Biochemist: The target is a DUF86 domain-containing protein from Pseudonocardiaceae: MKRSTFDRLNDILDAAERARRICPPDPAGMAEDTIQLSLTKLVEIIGEAANHVDAEVRAAHPGIPWRKIVGMRNHTVHNYVEVDLYTVWAVVAEELPRLVPQIKAILETLPDQD

The starting nanobody, numbered sequentially along its chain, is: QVQLQESGGGLVQPGGSLRLSCAASGLSSSVYLMSWYRQAPGKERELVATTSGSVNFTQYADSVKGRFTISRDNAKNTVSLQMNSLKPEDTAVYYCNLVEFDWFEKETYWGQGTQVTVSS

Predicted structure:
Amino acid sequence: MKRSTFDRLNDILDAAERARRICPPDPAGMAEDTIQLSLTKLVEIIGEAANHVDAEVRAAHPGIPWRKIVGMRNHTVHNYVEVDLYTVWAVVAEELPRLVPQIKAILETLPDQD
Amino acid sequence: QVQLQESGGGLVQPGGSLRLSCAASGLSSSVYLMSWYRQAPGKERELVATTSGSVNFTQYADSVKGRFTISRDNAKNTVSLQMNSLKPEDTAVYYCNLVEFDWFEKETYWGQGTQVTVSS
């Protein structure tokens, strides 16, 4: 059976929560390989889940930057240049906390939660 | 549109000091990096120092560590580079750079450059 938009939105929430717990307090912590790899993979997971959210649901919530989020599914840190690591850190530290409440609000509107 | 204006370059003797300044206008994001790059004649442009807009994140090229200090004034969107113990090899055009982030999308801006010459 095809995974539902409900399942995909929860995948986003789960990955975002794991990313928040791992995220270092500032970008210098991104120097550790385990943190780099984990956070990069978690943002890719979020992008992939967002790609599978129904187009109608995405269109109903245009305040969420779906195109940019979906684009994360193919992001690769090309080297360990500080700008690339800063990008991943900034998404996790600054963008994901703003995204999470919006995803939860979508979940509350879905008719198949019954 | 972001615009960057450098100032503070000039001619100085070896061992001297200069302070560069870069003022940013037209910022649309609070998530950005500001950096100084330099390019000497016949060489590639190289990163000298970088700092972020909102957190205590700084980095320096090995060749300037201990001699140069980057600092910022967020109220004025201004970044400064204090350059001490200057050497002839520090002679270059110094460029202010700003990268704004919107998720994984980046927009890069450059100043016009300011000449620093270290010569007897």
């Amino acid at each position: 059976m095809k995974r539902s938009t409900f399942d995909r939105l929860n995948d986003i929430l789960d990955a975002a929560e794991r990313a928040r717990r791992i995220c270092p307090p500032d970008p210098a912590g991104m120097a550790e390989d385990t943190i780099q790899l984990s956070l990069t993979k978690l943002v890719e997971i979020i992008g992939e889940a967002a790609n599978h959210v129904d187009a109608e649901v995405r269109a109903a919530h245009p305040g969420i930057p779906w195109r940019k989020i979906v684009g994360m599914r193919n992001h690769t840190v090309h080297n360990y240049v500080e700008v690339d690591l800063y990008t991943v850190w900034a998404v996790v530290a600054e963008e994901l906390p703003r995204l999470v409440p919006q995803i939860k609000a979508i979940l509350e509107t879905l008719p198949d939660q019954d | 549109q972001v615009q960057l204006q450098e100032s503070g370059g000039g001619l100085v003797q070896p061992g001297g000091s200069l302070r560069l300044s870069c003022a940013a206008s037209g910022l649309s994001s609070s998530v950005y990096l500001m950096s100084w790059y330099r390019q000497a004649p016949g060489k590639e442009r190289e990163l000298v120092a970088t700092t972020s807009g909102s957190v205590n994140f700084t980095q320096y090229a090995d060749s300037v560590k201990g001699r140069f200090t980057i600092s910022r004034d967020n109220a004025k969107n201004t970044v400064s580079l204090q350059m001490n113990s200057l050497k002839p090899e520090d002679t270059a055009v110094y460029y202010c750079n700003l990268v704004e982030f919107d998720w994984f999308e980046k927009e890069t801006y450059w100043g016009q450059g300011t000449q620093v010459t270290v010569s007897s």

Structural biologist: All structures and outcomes here are computed, not measured.

Biochemist: How should the F57Y variant rank against the starting design?

Structural biologist: About level, by prediction. In CDR2, Phe57 rests on the target's Pro27; tyrosine keeps that contact and also reaches the target's Tyr86, without evident benefit. The replacement is not kept.

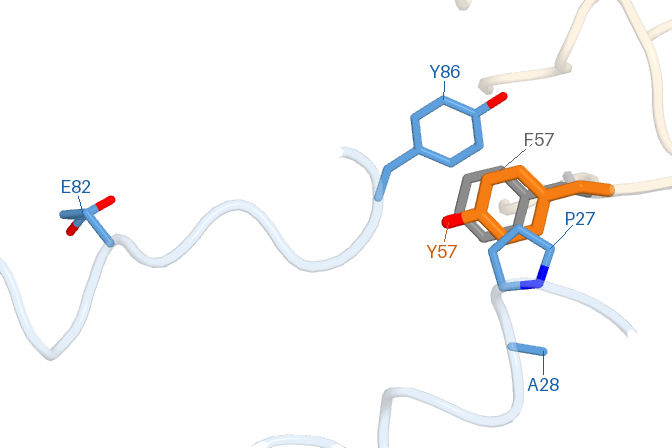
F57Y near the target's Pro27 and Tyr86, with the old side chain gray, the new one orange and target residues blue. Here and below, any dashes link polar atoms that lie close in one sampled model; the discussion ignores those that don't recur across predictions.

Biochemist: Is a variant with V31I and L33R worth synthesizing for tighter binding?

Structural biologist: Likely so: it is predicted to bind better and becomes the running best. In CDR1, Val31 and Leu33 both lay against the target's Tyr86. Ile31 instead meets the target's Glu94 and Glu95, while Arg33 stays on Tyr86 and forms a salt bridge with nearby Asp84. The binder's Ser52 and Trp103 backbone also gain hydrogen bonds. Pairing opposite charges may help, but neither replacement is isolated.

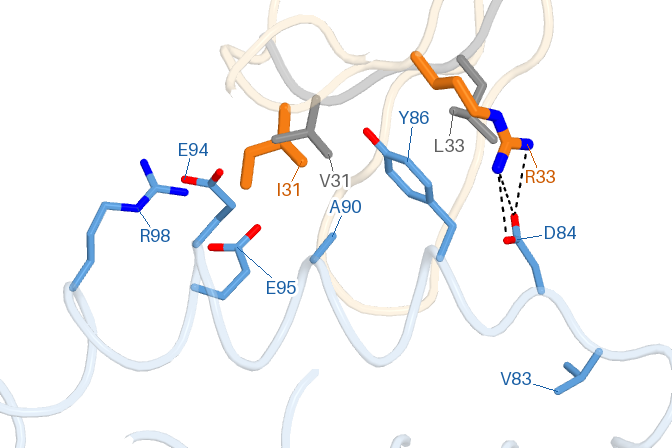
V31I and L33R with the target's Asp84, Tyr86, Glu94 and Glu95.

Biochemist: Suppose I31L, D102G and F104I were present. Would the binder be poorer?

Structural biologist: Yes, far poorer in the prediction, with no reliable binding arrangement. In CDR3, Asp102 formed a salt bridge with the target's Lys68, and Phe104 lay among target residues including Met72, His75 and Val91. Glycine removes the charge and isoleucine the aromatic ring, while leucine reshapes position 31. Any of these could matter.

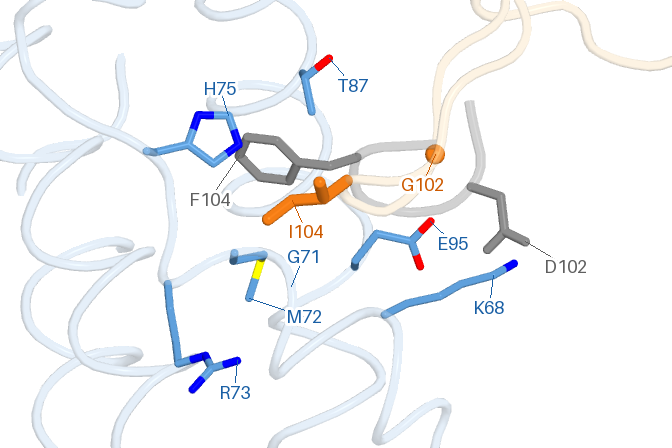
F104I and D102G near the target's Lys68, Met72 and His75.

Biochemist: Imagine changing the running best only by S30D and F104G. How would affinity compare?

Structural biologist: Predicted affinity is lower. Ser30 only grazed the target's Arg98, and Asp30 forms a salt bridge with it. Gly104, however, retains just faint contact with phenylalanine's broad patch. The lost packing may outweigh the new charge pair in this setting.

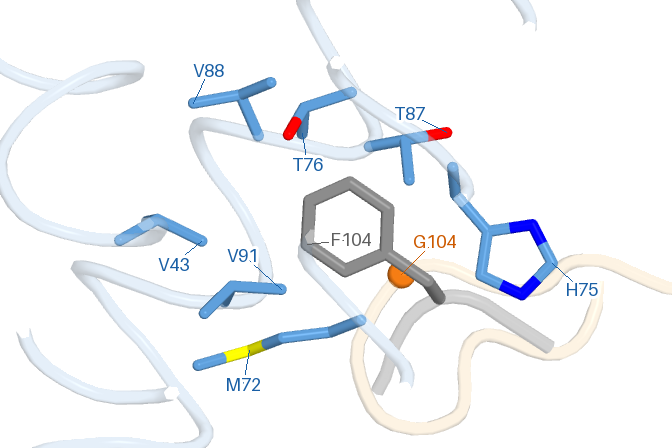
F104G facing the target's Met72, His75, Thr87 and Val91.

Biochemist: On the design carrying Ile31 and Arg33, is F57Y affinity-enhancing, reducing or neutral?

Structural biologist: Neutral, as computed, so it is not adopted. Either ring covers the target's Asp26, Pro27, Ala28 and Tyr86. The hydroxyl adds no hydrogen bond, and the binder's Trp103 loses one to the target's Glu95.

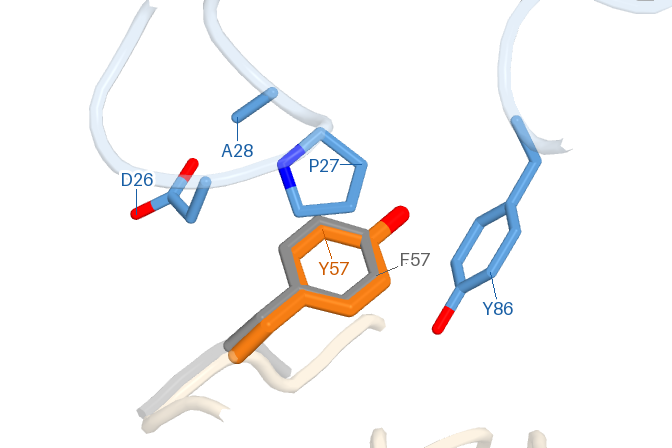
F57Y beside the target's Asp26, Pro27, Ala28 and Tyr86.

Biochemist: True or false: Y32W, V55N, F57R and E105F together would boost affinity.

Structural biologist: False; predicted affinity drops steeply, and the binder cannot be placed with confidence. Val55 touched the target's Trp89 and Phe57 its Pro27 loop, so polar replacements may spoil that nonpolar packing. Larger rings also replace Tyr32, which skimmed the target's Tyr86, and Glu105, which lay against its Lys68. The effects cannot be separated.

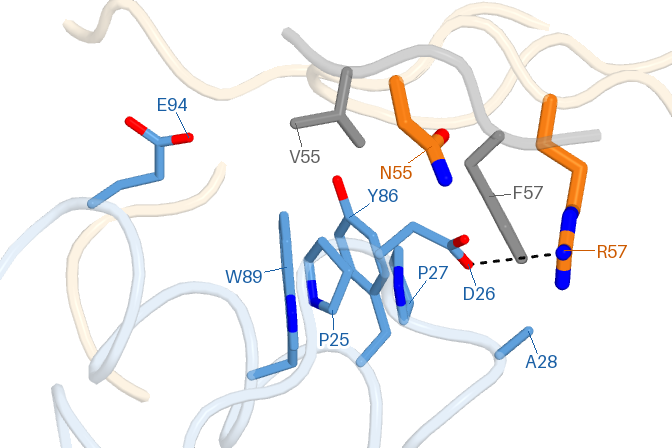
F57R and V55N near the target's Pro27, Tyr86 and Trp89.

Biochemist: Where would R33K, F57L, D102N and F104L rank against the running best?

Structural biologist: Far below it in the prediction, with no dependable model of the complex. The replacements look conservative, but two rings that packed against the target disappear, and asparagine cannot keep Asp102's salt bridge to the target's Lys68. Lysine preserves Arg33's charge, though not its flat guanidinium group. The losses may add up.

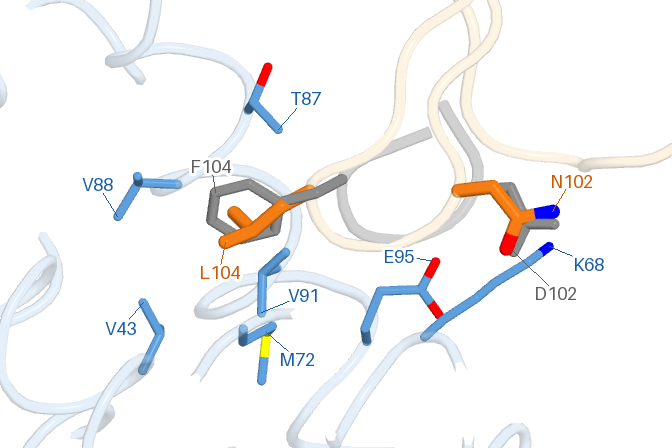
F104L and D102N with the target's Lys68, Met72 and Val91.

Biochemist: Would R33N, S52N, V55F and F104I be worth making?

Structural biologist: No, the variant is expected to bind much worse, and its placement is uncertain. Asn33 lacks the charge that paired with the target's Asp84. Asn52 might disturb serine's hydrogen bond to the target's Tyr86, Phe55 might crowd its Trp89, and Ile104 puts a branched chain where a flat ring sat.

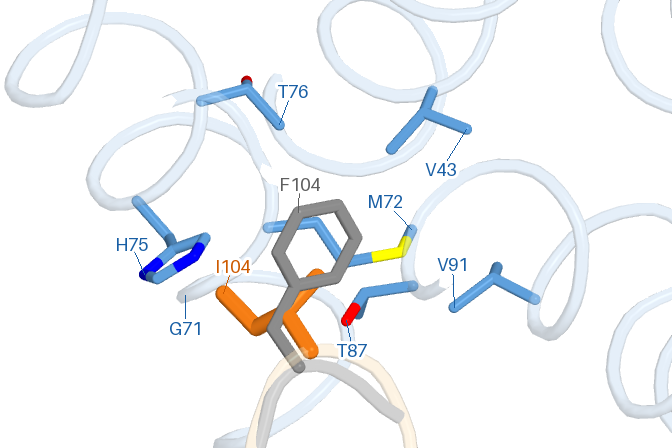
F104I near the target's Met72, His75, Thr87 and Val91.

Biochemist: With I31Y, R33K, F104S and E105G, would this be a poorer binder?

Structural biologist: Much poorer, by prediction, and no trustworthy complex emerges. Tyrosine adds bulk beside the target's Glu94 and Glu95, and lysine alters the partner of its Asp84. Ser104 and Gly105 remove side chains that lay against the target and may loosen CDR3. No single cause can be identified.

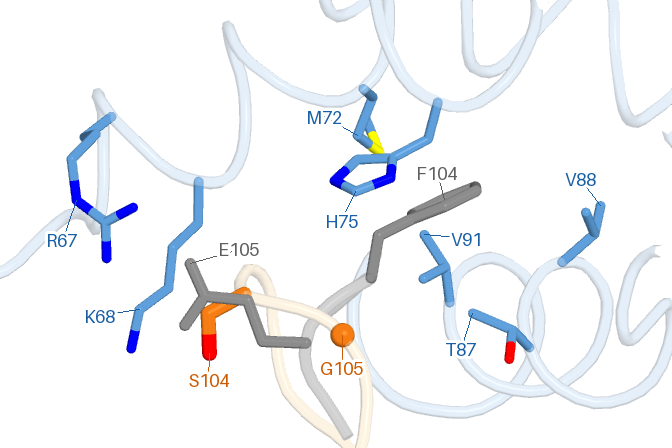
F104S and E105G, laid onto the earlier design's pose, near the target's Lys68, Met72 and His75.

Biochemist: Picture the running best with S30D, S52M and S54T. How does affinity compare?

Structural biologist: It is predicted to be higher, and all three are carried forward. Asp30 pairs with the target's Arg98. Met52 trades serine's hydrogen bond to the target's Tyr86 for packing on Trp89, an aromatic surface suited to methionine, while the binder's Gln59 now bonds to Tyr86. Thr54 keeps serine's hydrogen bond to the target's Glu94 and also packs against it. The credit belongs to the set.

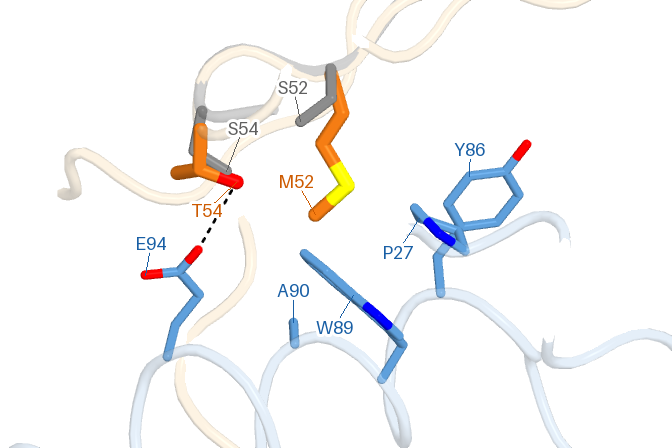
S52M and S54T with the target's Tyr86, Trp89 and Glu94.

Biochemist: How would you categorise R33L, M52L, F57W and F104G together?

Structural biologist: As affinity-reducing, in the model. Arg33, by now without its salt bridge, touches the target's Tyr86, as does leucine. Leu52 keeps the target's Trp89 and adds Pro27, while Trp57 loses Ala28. Gly104 gives up most of the ring's packing, and the binder's Glu105 leaves the target's Arg67 and Lys68 for His75. The losses may exceed the gains.

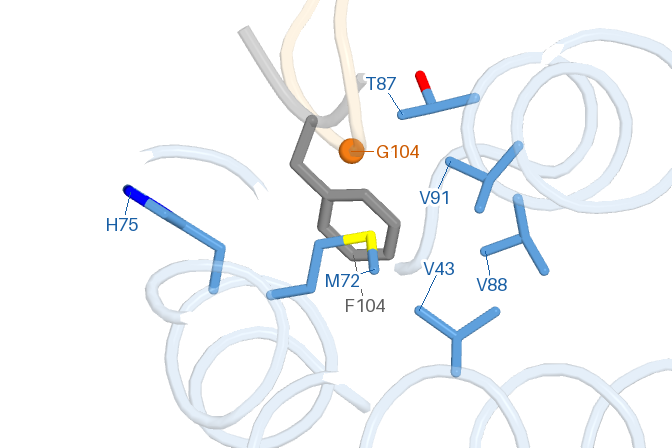
F104G opposite the target's Val43, Met72, His75 and Val91.

Biochemist: True or false: F101Y would raise affinity.

Structural biologist: True, according to the prediction, and it joins the running best. This CDR3 ring lay on the target's Tyr86, Thr87 and Ala90; tyrosine keeps the first two and shows no new hydrogen bond. The gain belongs to this one replacement, but the contacts do not explain it.

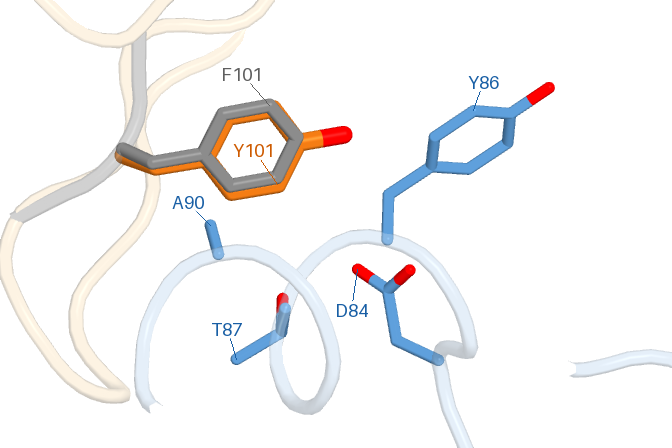
F101Y beside the target's Tyr86, Thr87 and Ala90.

Biochemist: With Tyr101 in place, how does F57Y rank?

Structural biologist: Level with the running best, as computed, so phenylalanine stays. Tyrosine covers the same target residues and now hydrogen-bonds to the target's Tyr86. Such a bond may only repay the cost of taking the hydroxyl out of water.

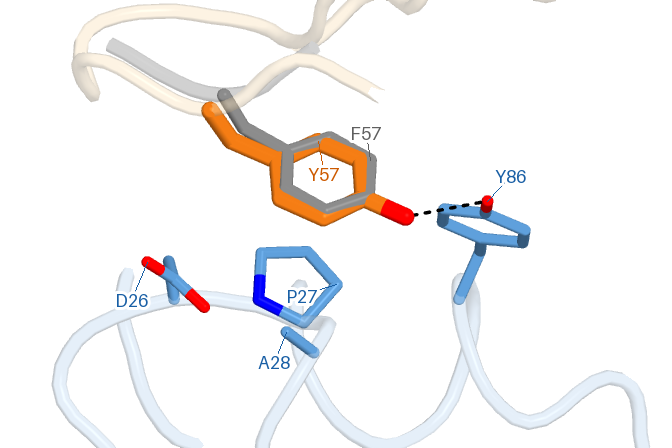
F57Y with the target's Asp26, Pro27, Ala28 and Tyr86.

Biochemist: Is a variant with S28T, G53S, F57Y and F104G worth synthesizing?

Structural biologist: Probably, since predicted binding improves, making it the running best. Positions 28 and 53 have no lasting target contact before or after. Tyr57 bonds to the target's Tyr86, but was neutral alone, and Gly104 again sheds most of the ring's packing. Elsewhere, Ile31 reaches the target's Arg98, Met52 its Tyr86, and the Trp103 backbone bonds to its Glu95, while Glu105 loses its Arg67 salt bridge. The loops may settle differently, though that is an inference. Phe104 is evidently dispensable in this combination.

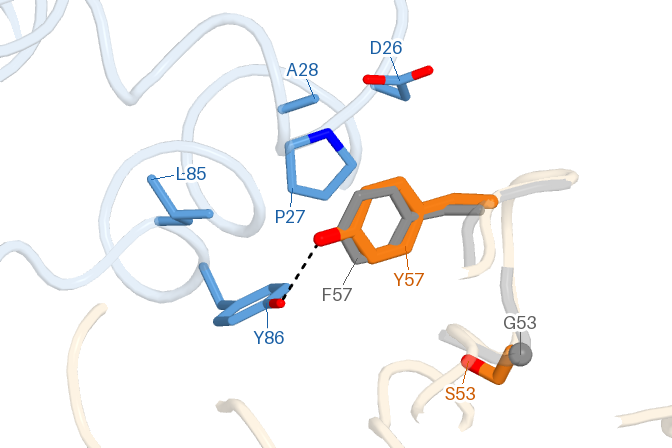
F57Y and G53S near the target's Asp26, Pro27 and Tyr86.

Biochemist: Suppose Y101H were present. Would binding be poorer?

Structural biologist: Yes, it is predicted to weaken. Tyr101 spans the target's Tyr86, Thr87 and Ala90 in the running best, whereas histidine misses Thr87. The smaller, more polar ring probably covers this patch less well, and contacts gained elsewhere do not compensate.

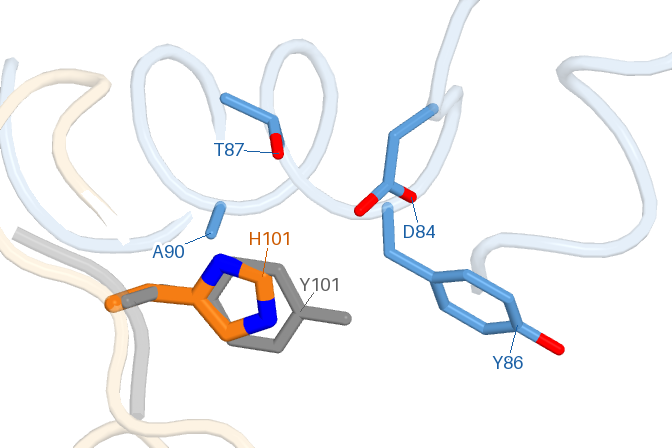
Y101H facing the target's Tyr86, Thr87 and Ala90.

Biochemist: Imagine D30Q, V55D and Y101K on the running best. How would affinity compare?

Structural biologist: Predicted affinity is far lower, with no credible docking arrangement. Glutamine removes the charge paired with the target's Arg98. Asp55 brings a charge to where valine touched the target's Trp89, and Lys101 replaces the ring on its Tyr86 with a flexible, charged chain. Each is a plausible liability.

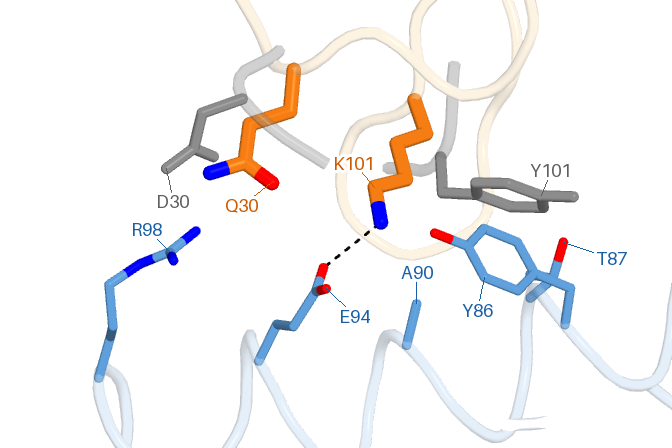
Y101K and D30Q near the target's Tyr86, Thr87 and Arg98.

Biochemist: Which design is best overall, and what does this target want?

Structural biologist: The best carries S28T, S30D, V31I, L33R, S52M, G53S, S54T, F57Y, F101Y and F104G. It is predicted to bind far better than the start, with a confidently modelled interface: QVQLQESGGGLVQPGGSLRLSCAASGLTSDIYRMSWYRQAPGKERELVATTMSTVNYTQYADSVKGRFTISRDNAKNTVSLQMNSLKPEDTAVYYCNLVEYDWGEKETYWGQGTQVTVSS

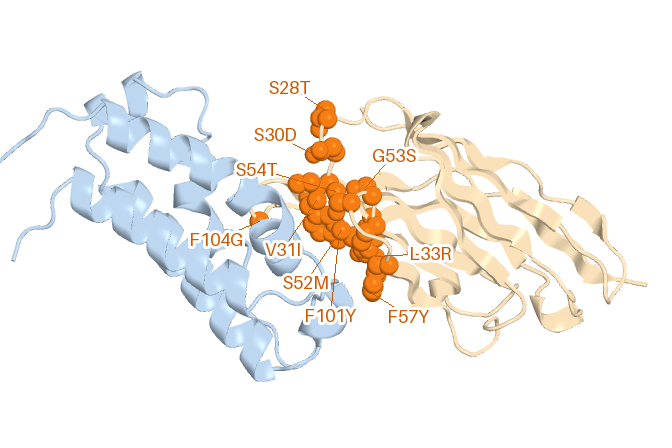
The whole final complex, target pale blue and binder pale orange, with side chains that differ from the start as orange spheres.

Structural biologist: The predictions favor surrounding the target's Tyr86 and Trp89 with the binder's Arg33, nonpolar Met52 and Val55, and aromatic rings at 57 and 101. Phenylalanine and tyrosine serve equally at 57, while tyrosine beats phenylalanine and histidine at 101. The binder's Trp103, never replaced, lies in a largely hydrophobic patch including the target's Ile69, Met72, Val91 and Leu96.

Around this core, the favored design pairs its Asp30, Asp102 and Lys106 with the target's Arg98, Lys68 and Asp84, respectively. Its Ile31 and Thr54 meet the target's Glu94, the threonine through a hydrogen bond.

The predictions discourage combinations that put polar or charged groups on the nonpolar contacts or remove several rings and salt bridges at once. Position 104 depends on context: every variant that lost its phenylalanine fared worse except the best design, so glycine there is supported only alongside that design's other replacements.